# A nanobody interface with 8-oxo-dGTP diphosphatase

The target is 8-oxo-dGTP diphosphatase from Holdemania massiliensis, a type of enzyme that breaks down oxidized nucleotides.

Target sequence: MQKTDLKQEAEPLAACDSQGRRLSYPVLRNHSAPESVLLLGAIAFIENHDHQILVSRRANQKSQGGKWECPGGMVRFRESCFAAIQRELKEELGISVAPSNCEWLGNVFRSHQKIAVFHIRMDIDTSELILQNEEVTEARWLALEDFEAWMMAGKFADFSVWVPPLIQEILKG

Starting nanobody sequence: QLQLVESGGGLVQAGGSMRLSCAASRNFFNFEMGWHRQAPGKQRELVAKILNLTTGYADSVKGRFTISRDNTKNTVYLQMNSLKVEDTAVYYCAAEDMMSPDTYWGQGTQVTVSS

Predicted structure:
């Protein structure tokens, strides 16, 4: 049963114009939109005290199943970008994030999306995560210096290949 | 909520420089701050934006304008160099909150570039 997919297909998503300004109306998930319209997304760089970043493995039945990415998802209509990251992290990994532990690093524009990038500091053992198996099959702490090797080995989903250079630029001192 | 007050506008000769300031009523640590401008008869357009370490610029101002922030003073700056007559506009400070889909705007400051 693919209840999550059917629910997401009806879901009203937040969108913005080419200048990044939010539209006053939603774009329904899986509906086409003009080239000038960007959907809003959010991703999280979750860093532990060992300076490792949490990465999650896409469930095999999803597009690019078995590939890795940083946690995140689409922003819903009338939802803040932070609320979206809180919801996605809770749904996919079973973790809760307070605003005081979260920093908005910036936005990137990729694949007709405006993507809010958050930095979150958290020490949690991956054995304590509660994975939603229809979405995520595995999570790992990946050392920052290993991101380039994983990118060269093709481990990241195609829509995430821009993430390793950004992480190294922003988080490496 | 967040109040923004622009200052520093006025009359400047073409080729000159000017610095705009935007004072916020409280810290804007998790806000994307930006400068927009509206010339007579035109739509308001993004000029520059800043969120922590990430900046962006309109093509028409790249290399001439620099956005910066001072978190201890709750202030965002726009340094405008090599000004052109087409830079004449009302300049607005804007803030986008990560906790809300709302955008906050200042009242604007006029910049007039004479040849």
């Amino acid at each position: 049963m693919q209840k999550t997919d059917l629910k997401q297909e009806a879901e009203p998503l937040a969108a913005c114009d080419s200048q990044g300004r939010r539209l006053s109306y939603p774009v329904l998930r899986n509906h086409s939109a003009p080239e000038s319209v960007l959907l809003l997304g959010a991703i999280a760089f979750i860093e532990n005290h060992d300076h490792q970043i949490l990465v999650s493995r896409r469930a095999n039945q999803k597009s690019q199943g078995g590939k890795w990415e940083c946690p995140g998802g689409m922003v819903r209509f009338r939802e803040s970008c932070f609320a979206a990251i809180q919801r996605e992290l809770k749904e996919e990994l079973g973790i809760s994030v307070a605003p005081s532990n979260c920093e908005w690093l910036g936005n990137v524009f990729r694949s007709h999306q405006k993507i809010a990038v958050f930095h979150i500091r958290m020490d949690i053992d991956t054995s304590e995560l509660i994975l939603q198996n229809e979405e995520v099959t595995e999570a790992r702490w990946l050392a920052l210096e290993d991101f380039e090797a994983w990118m060269m080995a093709g481990k990241f989903a195609d829509f995430s290949v821009w993430v390793p250079p950004l992480i190294q630029e922003i988080l490496k001192g | 909520q967040l109040q923004l007050v622009e200052s520093g506008g006025g009359l400047v000769q073409a080729g000159g420089s000017m610095r705009l300031s935007c004072a916020a009523s409280r810290n804007f640590f998790n806000f994307e701050m930006g400068w927009h401008r509206q010339a007579p008869g035109k739509q308001r357009e993004l000029v520059a934006k800043i969120l922590n370490l990430t900046t962006g610029y309109a093509d028409s101002v790249k290399g001439r304008f620099t956005i910066s922030r001072d978190n201890t003073k709750n202030t965002v700056y726009l340094q405008m160099n090599s000004l052109k007559v087409e830079d004449t506009a009302v300049y607005y400070c804007a803030a986008e909150d990560m906790m809300s889909p709302d955008t906050y705007w200042g009242q604007g400051t006029q910049v007039t570039v004479s040849s």

The site centers on a stretch of strand from target C102 to F109, with neighboring strands, loops and helices. Residues are numbered sequentially along each chain, without an antibody numbering scheme. All structures and binding changes in this ranked series of variants come from computation rather than measurement.

## Contacts across the binding loops

In round 1, the binder is altered by G to E at position 56, a CDR2 residue with no stable target contact. Its predicted grip is thereby greatly tightened. E56 lies against target F109 and forms a salt bridge with target K114, which loses its bridge to binder E96. Binder L53 also gains a backbone hydrogen bond to target L105. Glutamate probably suits this spot by offering both packing surface and a complementary charge. This variant becomes the running best.

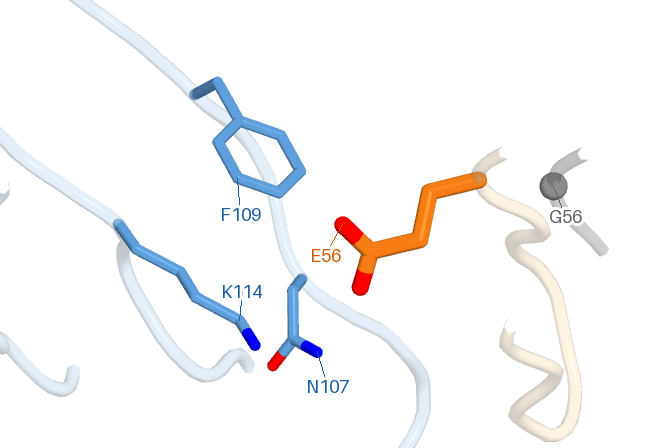
G to E at position 56 near target N107, F109 and K114, with the old side chain gray, the new one orange and target residues blue. Only one of the repeated predictions is pictured each time, with dashes for its possible hydrogen bonds; only those that persist from model to model count as bonds in the text.

Round 2 concerns binder M98 in CDR3, which nestles among target F82, P99, C102, W104 and F118 while its backbone hydrogen-bonds to S80 and F82. When M to F at position 98 is introduced into the running best, predicted binding is greatly weakened. No reliable bound arrangement emerges. The pocket may accept a flexible chain more readily than a rigid ring.

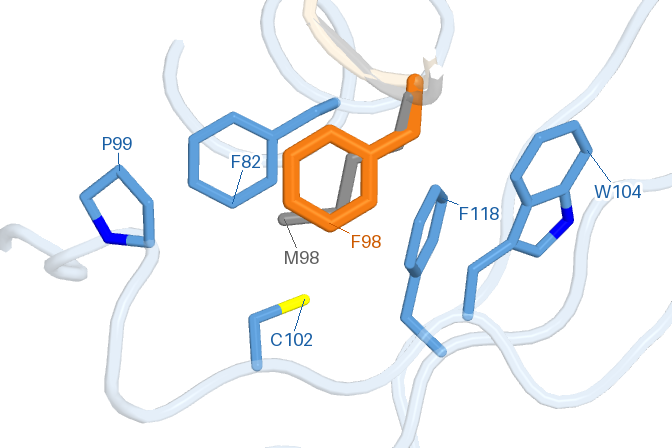
M to F at position 98, with target F82, W104 and F118.

Round 3 combines N to Y at position 30 with N to H at position 52. Binder N30 hydrogen-bonds to the backbone of target C102 and W104, and binder N52 to target E103, W104 and L105. The pair is expected to weaken binding severely. The variant cannot be placed with confidence. Disrupted hydrogen bonding is plausible, but neither mutation can be singled out.

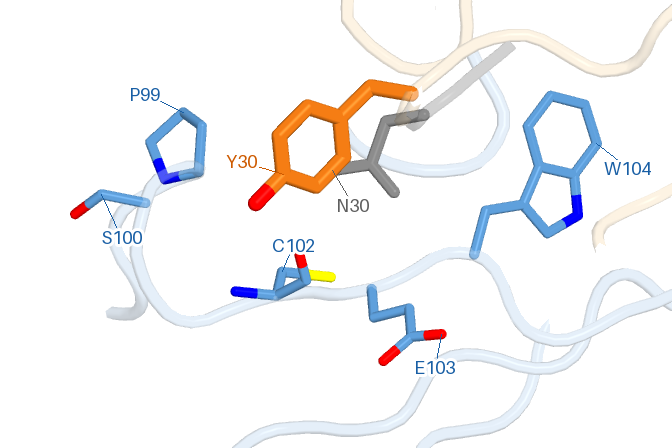
N to Y at position 30, overlaid on the earlier pose beside target C102, E103 and W104.

Round 4 pairs E to W at position 32 with P to N at position 101. Binder E32 touches target W104 and hydrogen-bonds to N107, while binder P101 rests on target R22 and S80. The predicted effect on binding, judged against the running best, is a large reduction. Without a dependable model of the complex, contacts cannot show which change is responsible.

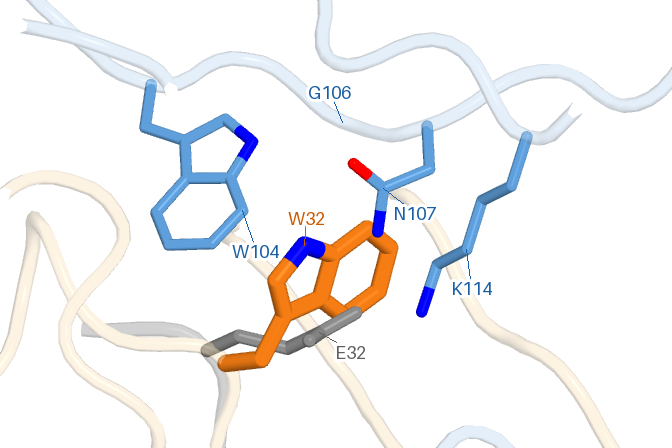
E to W at position 32, overlaid on the earlier pose beside target W104, N107 and K114.

## CDR3 and the target's loops

In round 5, the binder is altered by M to V at position 99, where methionine touches target F82 and P99. Its modelled grip stays about as it was. Valine keeps both contacts, although a few others lapse, including the hydrogen bond from binder M98 to target S80. A smaller hydrophobic group seems sufficient, but the running best retains methionine.

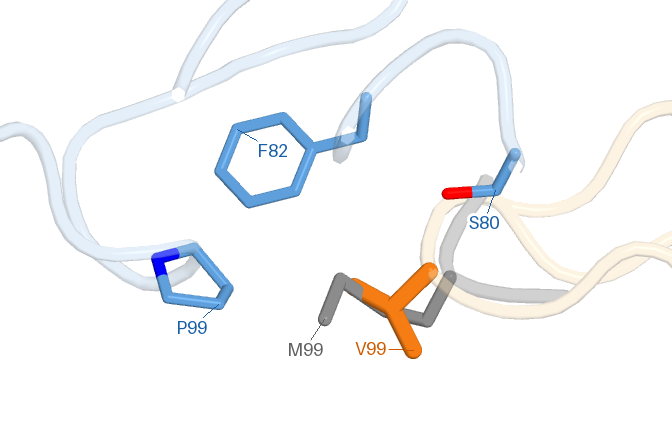
M to V at position 99, with target S80, F82 and P99.

Round 6 changes only the binder proline that rests on target R22 and S80. When P to K at position 101 is introduced, computed binding is much weakened, and the binder's placement becomes uncertain. Lysine brings positive charge toward target arginines and removes proline's backbone restraint, and either could matter.

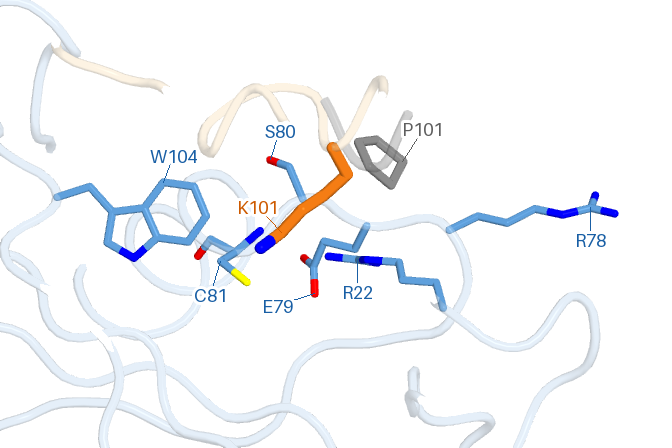
P to K at position 101, overlaid on the earlier pose beside target R22, R78 and S80.

Round 7 replaces the same proline, with the same contacts. P to Y at position 101 is expected to weaken binding sharply. Again no trustworthy pose results. Since an uncharged replacement also fares poorly, the loss of proline's compact, rigid shape is the likelier common cause.

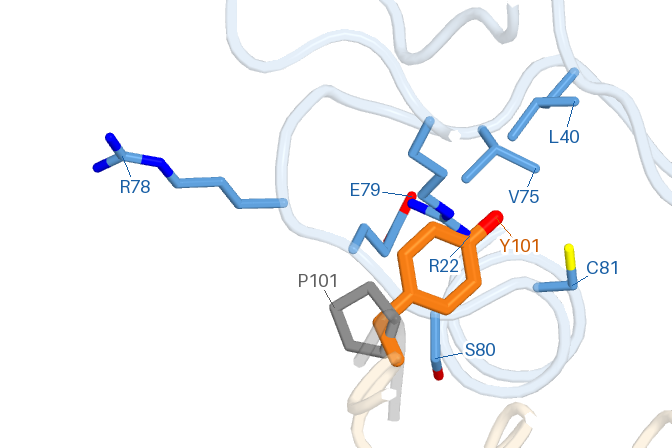
P to Y at position 101, overlaid on the earlier pose beside target R22, R78 and S80.

## CDR1 and the central strand

Round 8 makes the mutation F to I at position 28, where phenylalanine has no lasting contact with the target. The predicted effect on binding is an improvement. Isoleucine has no such contact either, so the interface does not explain the gain. The mutation is carried forward.

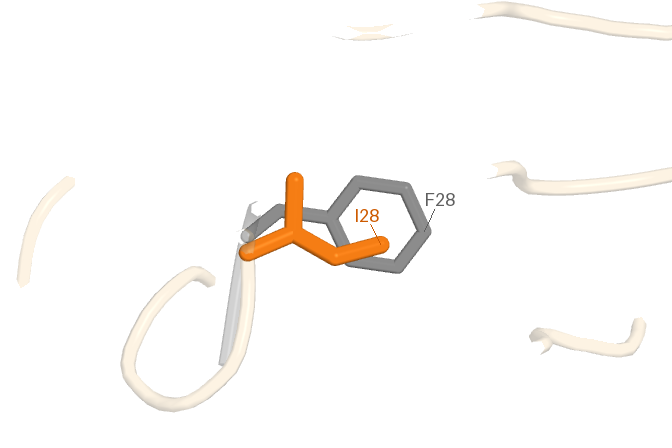
F to I at position 28, with no target residue near enough to draw.

In round 9, the binder is altered by F to R at position 29 and F to V at position 31. F29 lies against target E103, while binder F31 has no regular partner. The predicted grip is tightened. R29 hydrogen-bonds to the backbone of target C102, and binder V31 remains out of steady contact. Binder L51, P101 and W105 gain packing against target L105, R78 and R21, respectively, while binder N52 and T54 each lose a hydrogen bond. The credit cannot be divided, and both mutations join the running best.

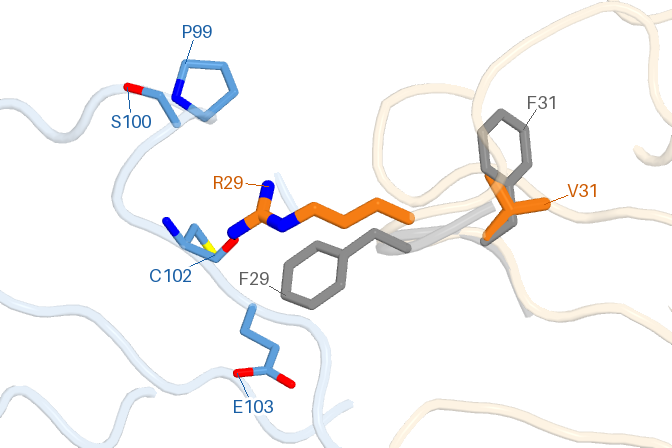
F to R at position 29 and F to V at position 31, with target C102 and E103.

Round 10 isolates a change to binder E32, which touches target W104 and hydrogen-bonds to N107. When E to W at position 32 is introduced, modelled binding is greatly weakened. Tryptophan still meets target W104, but the hydrogen bond disappears and binder L51 and N52 lose packing. The bulky ring probably disturbs the seating of CDR2.

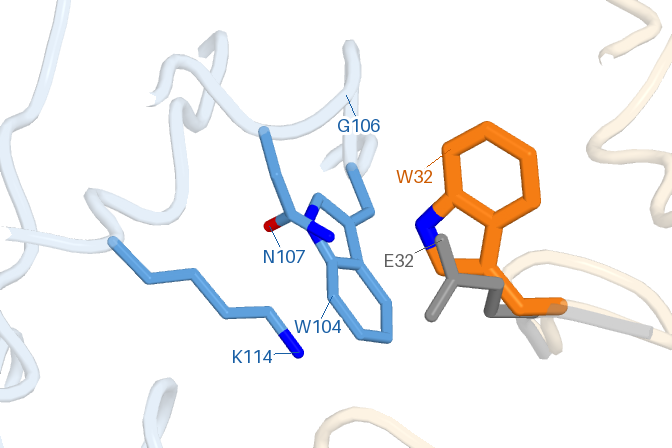
E to W at position 32, with target W104, G106, N107 and K114.

## CDR2 and its neighbors along the strand

Round 11 combines L to T at position 53 with D to G at position 97. Binder L53 meets target L105 through packing and a backbone hydrogen bond, while binder D97 only grazes target W104. The pair is expected to weaken binding greatly. T53 loses its hold, G97 remains marginal, and binder L51 loses contact with target L105 and G106. Either a more polar CDR2 or a more flexible CDR3 could be responsible.

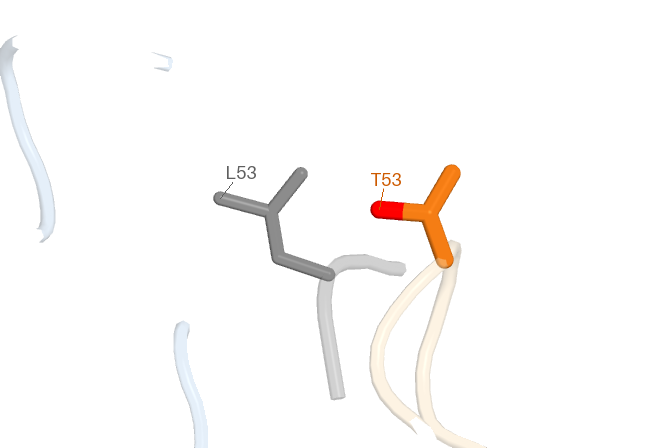
L to T at position 53, with the old binder overlaid on the new pose and no target residue near enough to draw.

Round 12 makes the mutation L to V at position 53, replacing the same partner of target L105. The computed effect on binding is roughly neutral. Valine makes no persistent contact, suggesting that lost contacts at this position do not alone explain round 11. Leucine stays.

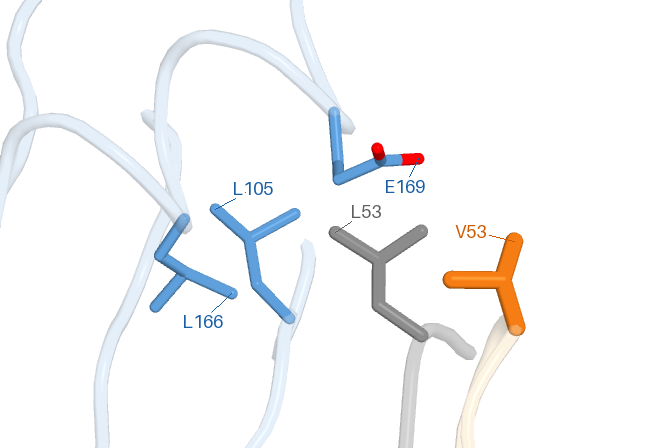
L to V at position 53, with target L105, L166 and E169.

In round 13, the binder is altered by N to F at position 52, where asparagine hydrogen-bonds to target E103 and the W104 backbone. Its predicted grip is essentially unchanged. F52 leans on target L105, and binder R29 gains a salt bridge to target E103, perhaps offsetting the lost bonds. The running best keeps asparagine.

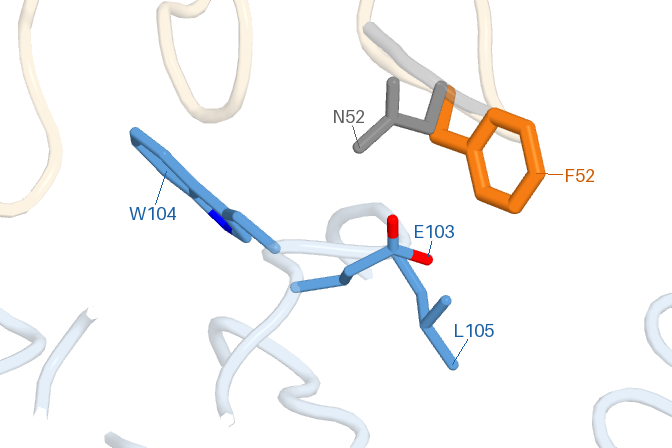
N to F at position 52, with target E103, W104 and L105.

Round 14 returns to binder N30, which bonds to the backbone of target C102 and W104 and touches E103. When N to T at position 30 is introduced, predicted binding falls steeply. Threonine merely brushes target W104, and binder R29 loses its bond to target C102. New contacts in CDR3 do not compensate. Asparagine's amide probably has the reach and geometry this backbone requires.

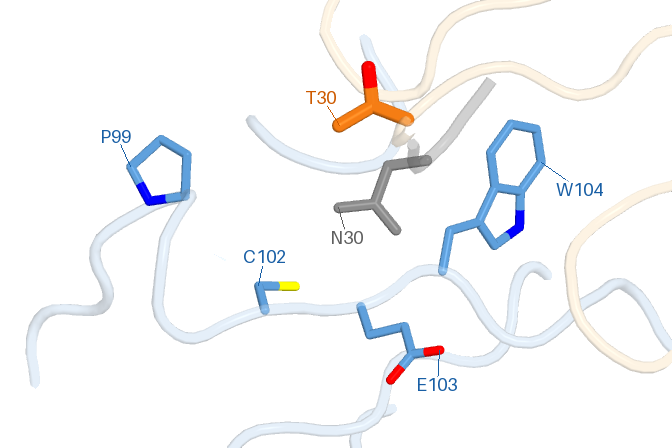
N to T at position 30, with target C102, E103 and W104.

Round 15 pairs N to L at position 30, replacing that same amide, with P to N at position 101, where proline now touches target R22, R78 and S80. The pair is expected to weaken binding severely. No convincing pose is obtained. Earlier single mutations suggest that both positions are sensitive, so either may contribute.

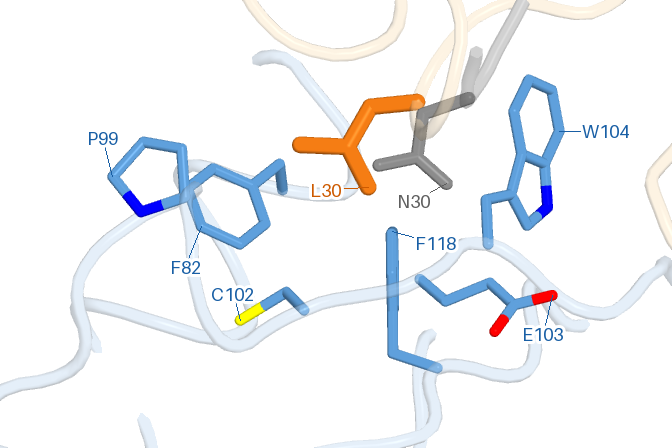
N to L at position 30, with target C102, E103 and W104.

Round 16 makes the mutation K to D at position 49, where the binder's lysine sits near the likewise positive target K114. The predicted effect on binding, judged against the running best, is an improvement. D49 has no stable partner, but binder N52 and T54 regain hydrogen bonds to the backbone of target L105 and N107. Relief of charge repulsion is the likely reason, and the mutation is kept.

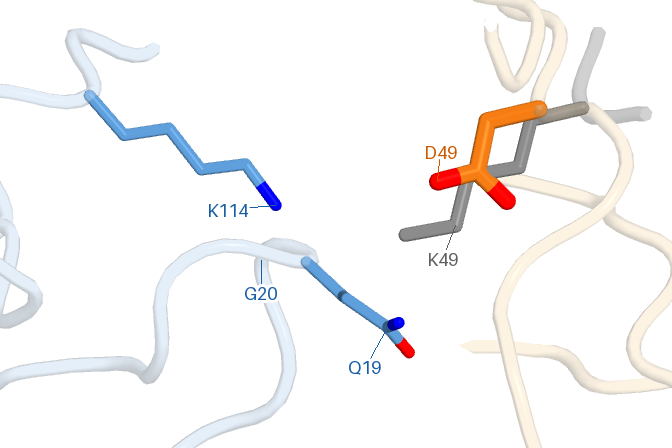
K to D at position 49, with target Q19, G20 and K114.

In round 17, the binder is altered by L to V at position 53 and M to L at position 99. L53 touches target L105 and E169, and binder M99 touches target F82 and P99. The modelled grip remains about the same. Both replacements preserve these contacts, and valine also reaches target L166. The positions appear tolerant of similar hydrophobic groups, though neither mutation is carried forward.

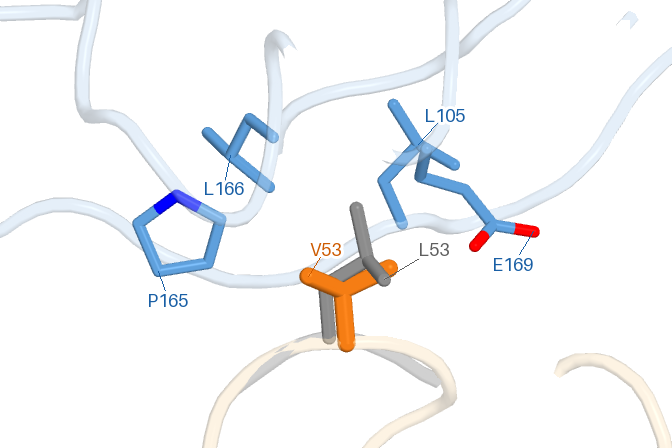
L to V at position 53, with target L105, L166 and E169.

Round 18 concerns binder T54, which sits against target G106 and hydrogen-bonds to the N107 backbone. When T to L at position 54 is introduced, computed binding is greatly weakened. Leucine only skims target L105 and G106, and binder N52 loses packing and its backbone bond to target L105. A larger side chain without a hydroxyl probably keeps CDR2 from lying close to the strand.

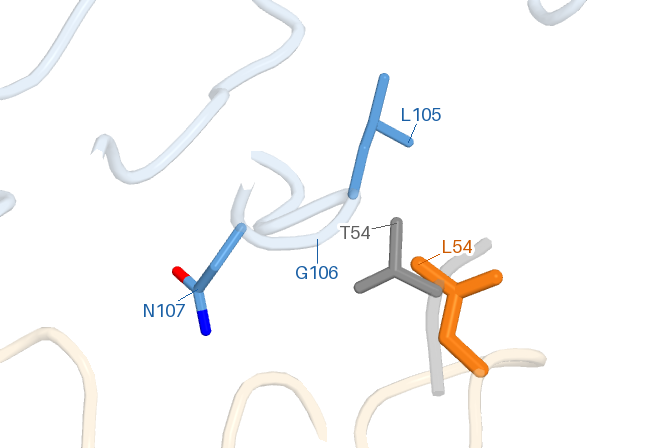
T to L at position 54, with target L105, G106 and N107.

## The interface as a whole

The best design overall is that of round 16, predicted to bind far better than the start. It carries F to I at position 28, F to R at position 29, F to V at position 31, K to D at position 49 and G to E at position 56.

Final sequence: QLQLVESGGGLVQAGGSMRLSCAASRNIRNVEMGWHRQAPGKQRELVADILNLTTEYADSVKGRFTISRDNTKNTVYLQMNSLKVEDTAVYYCAAEDMMSPDTYWGQGTQVTVSS

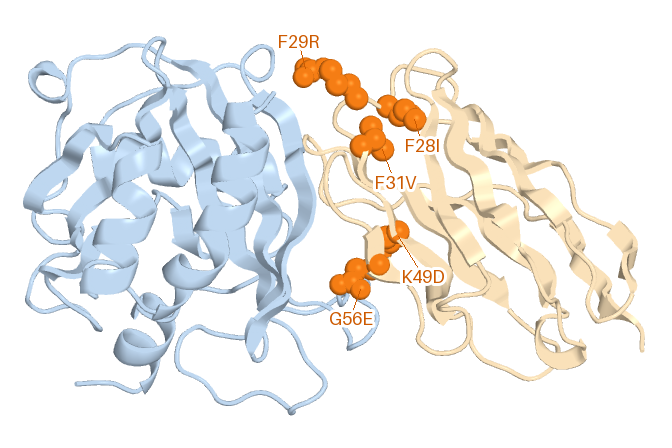
The final complex, with the target pale blue, the binder pale orange and side chains that differ from the start as orange spheres.

The predictions favor a binder that follows the target's central strand with polar side chains: N30 and T54 for its backbone, and E32 for target N107. Near target K114 they favor acidic residues at binder positions 49 and 56. In the final model, binder E32 holds the salt bridge to that lysine, while binder E56 lies against target F109. In CDR3, they favor flexible M98 in the pocket around target F82, W104 and F118, and compact P101 against the target's loops.

Binder I28 is favored for unclear reasons, and R29 and V31 are supported only as a pair. Position 52 tolerates phenylalanine, and positions 53 and 99 accept the aliphatic alternatives tried. The predictions argue against positive charge at position 49, large aromatic rings at 32 and 98, leucine at 54, and giving up the binder's N30 or P101.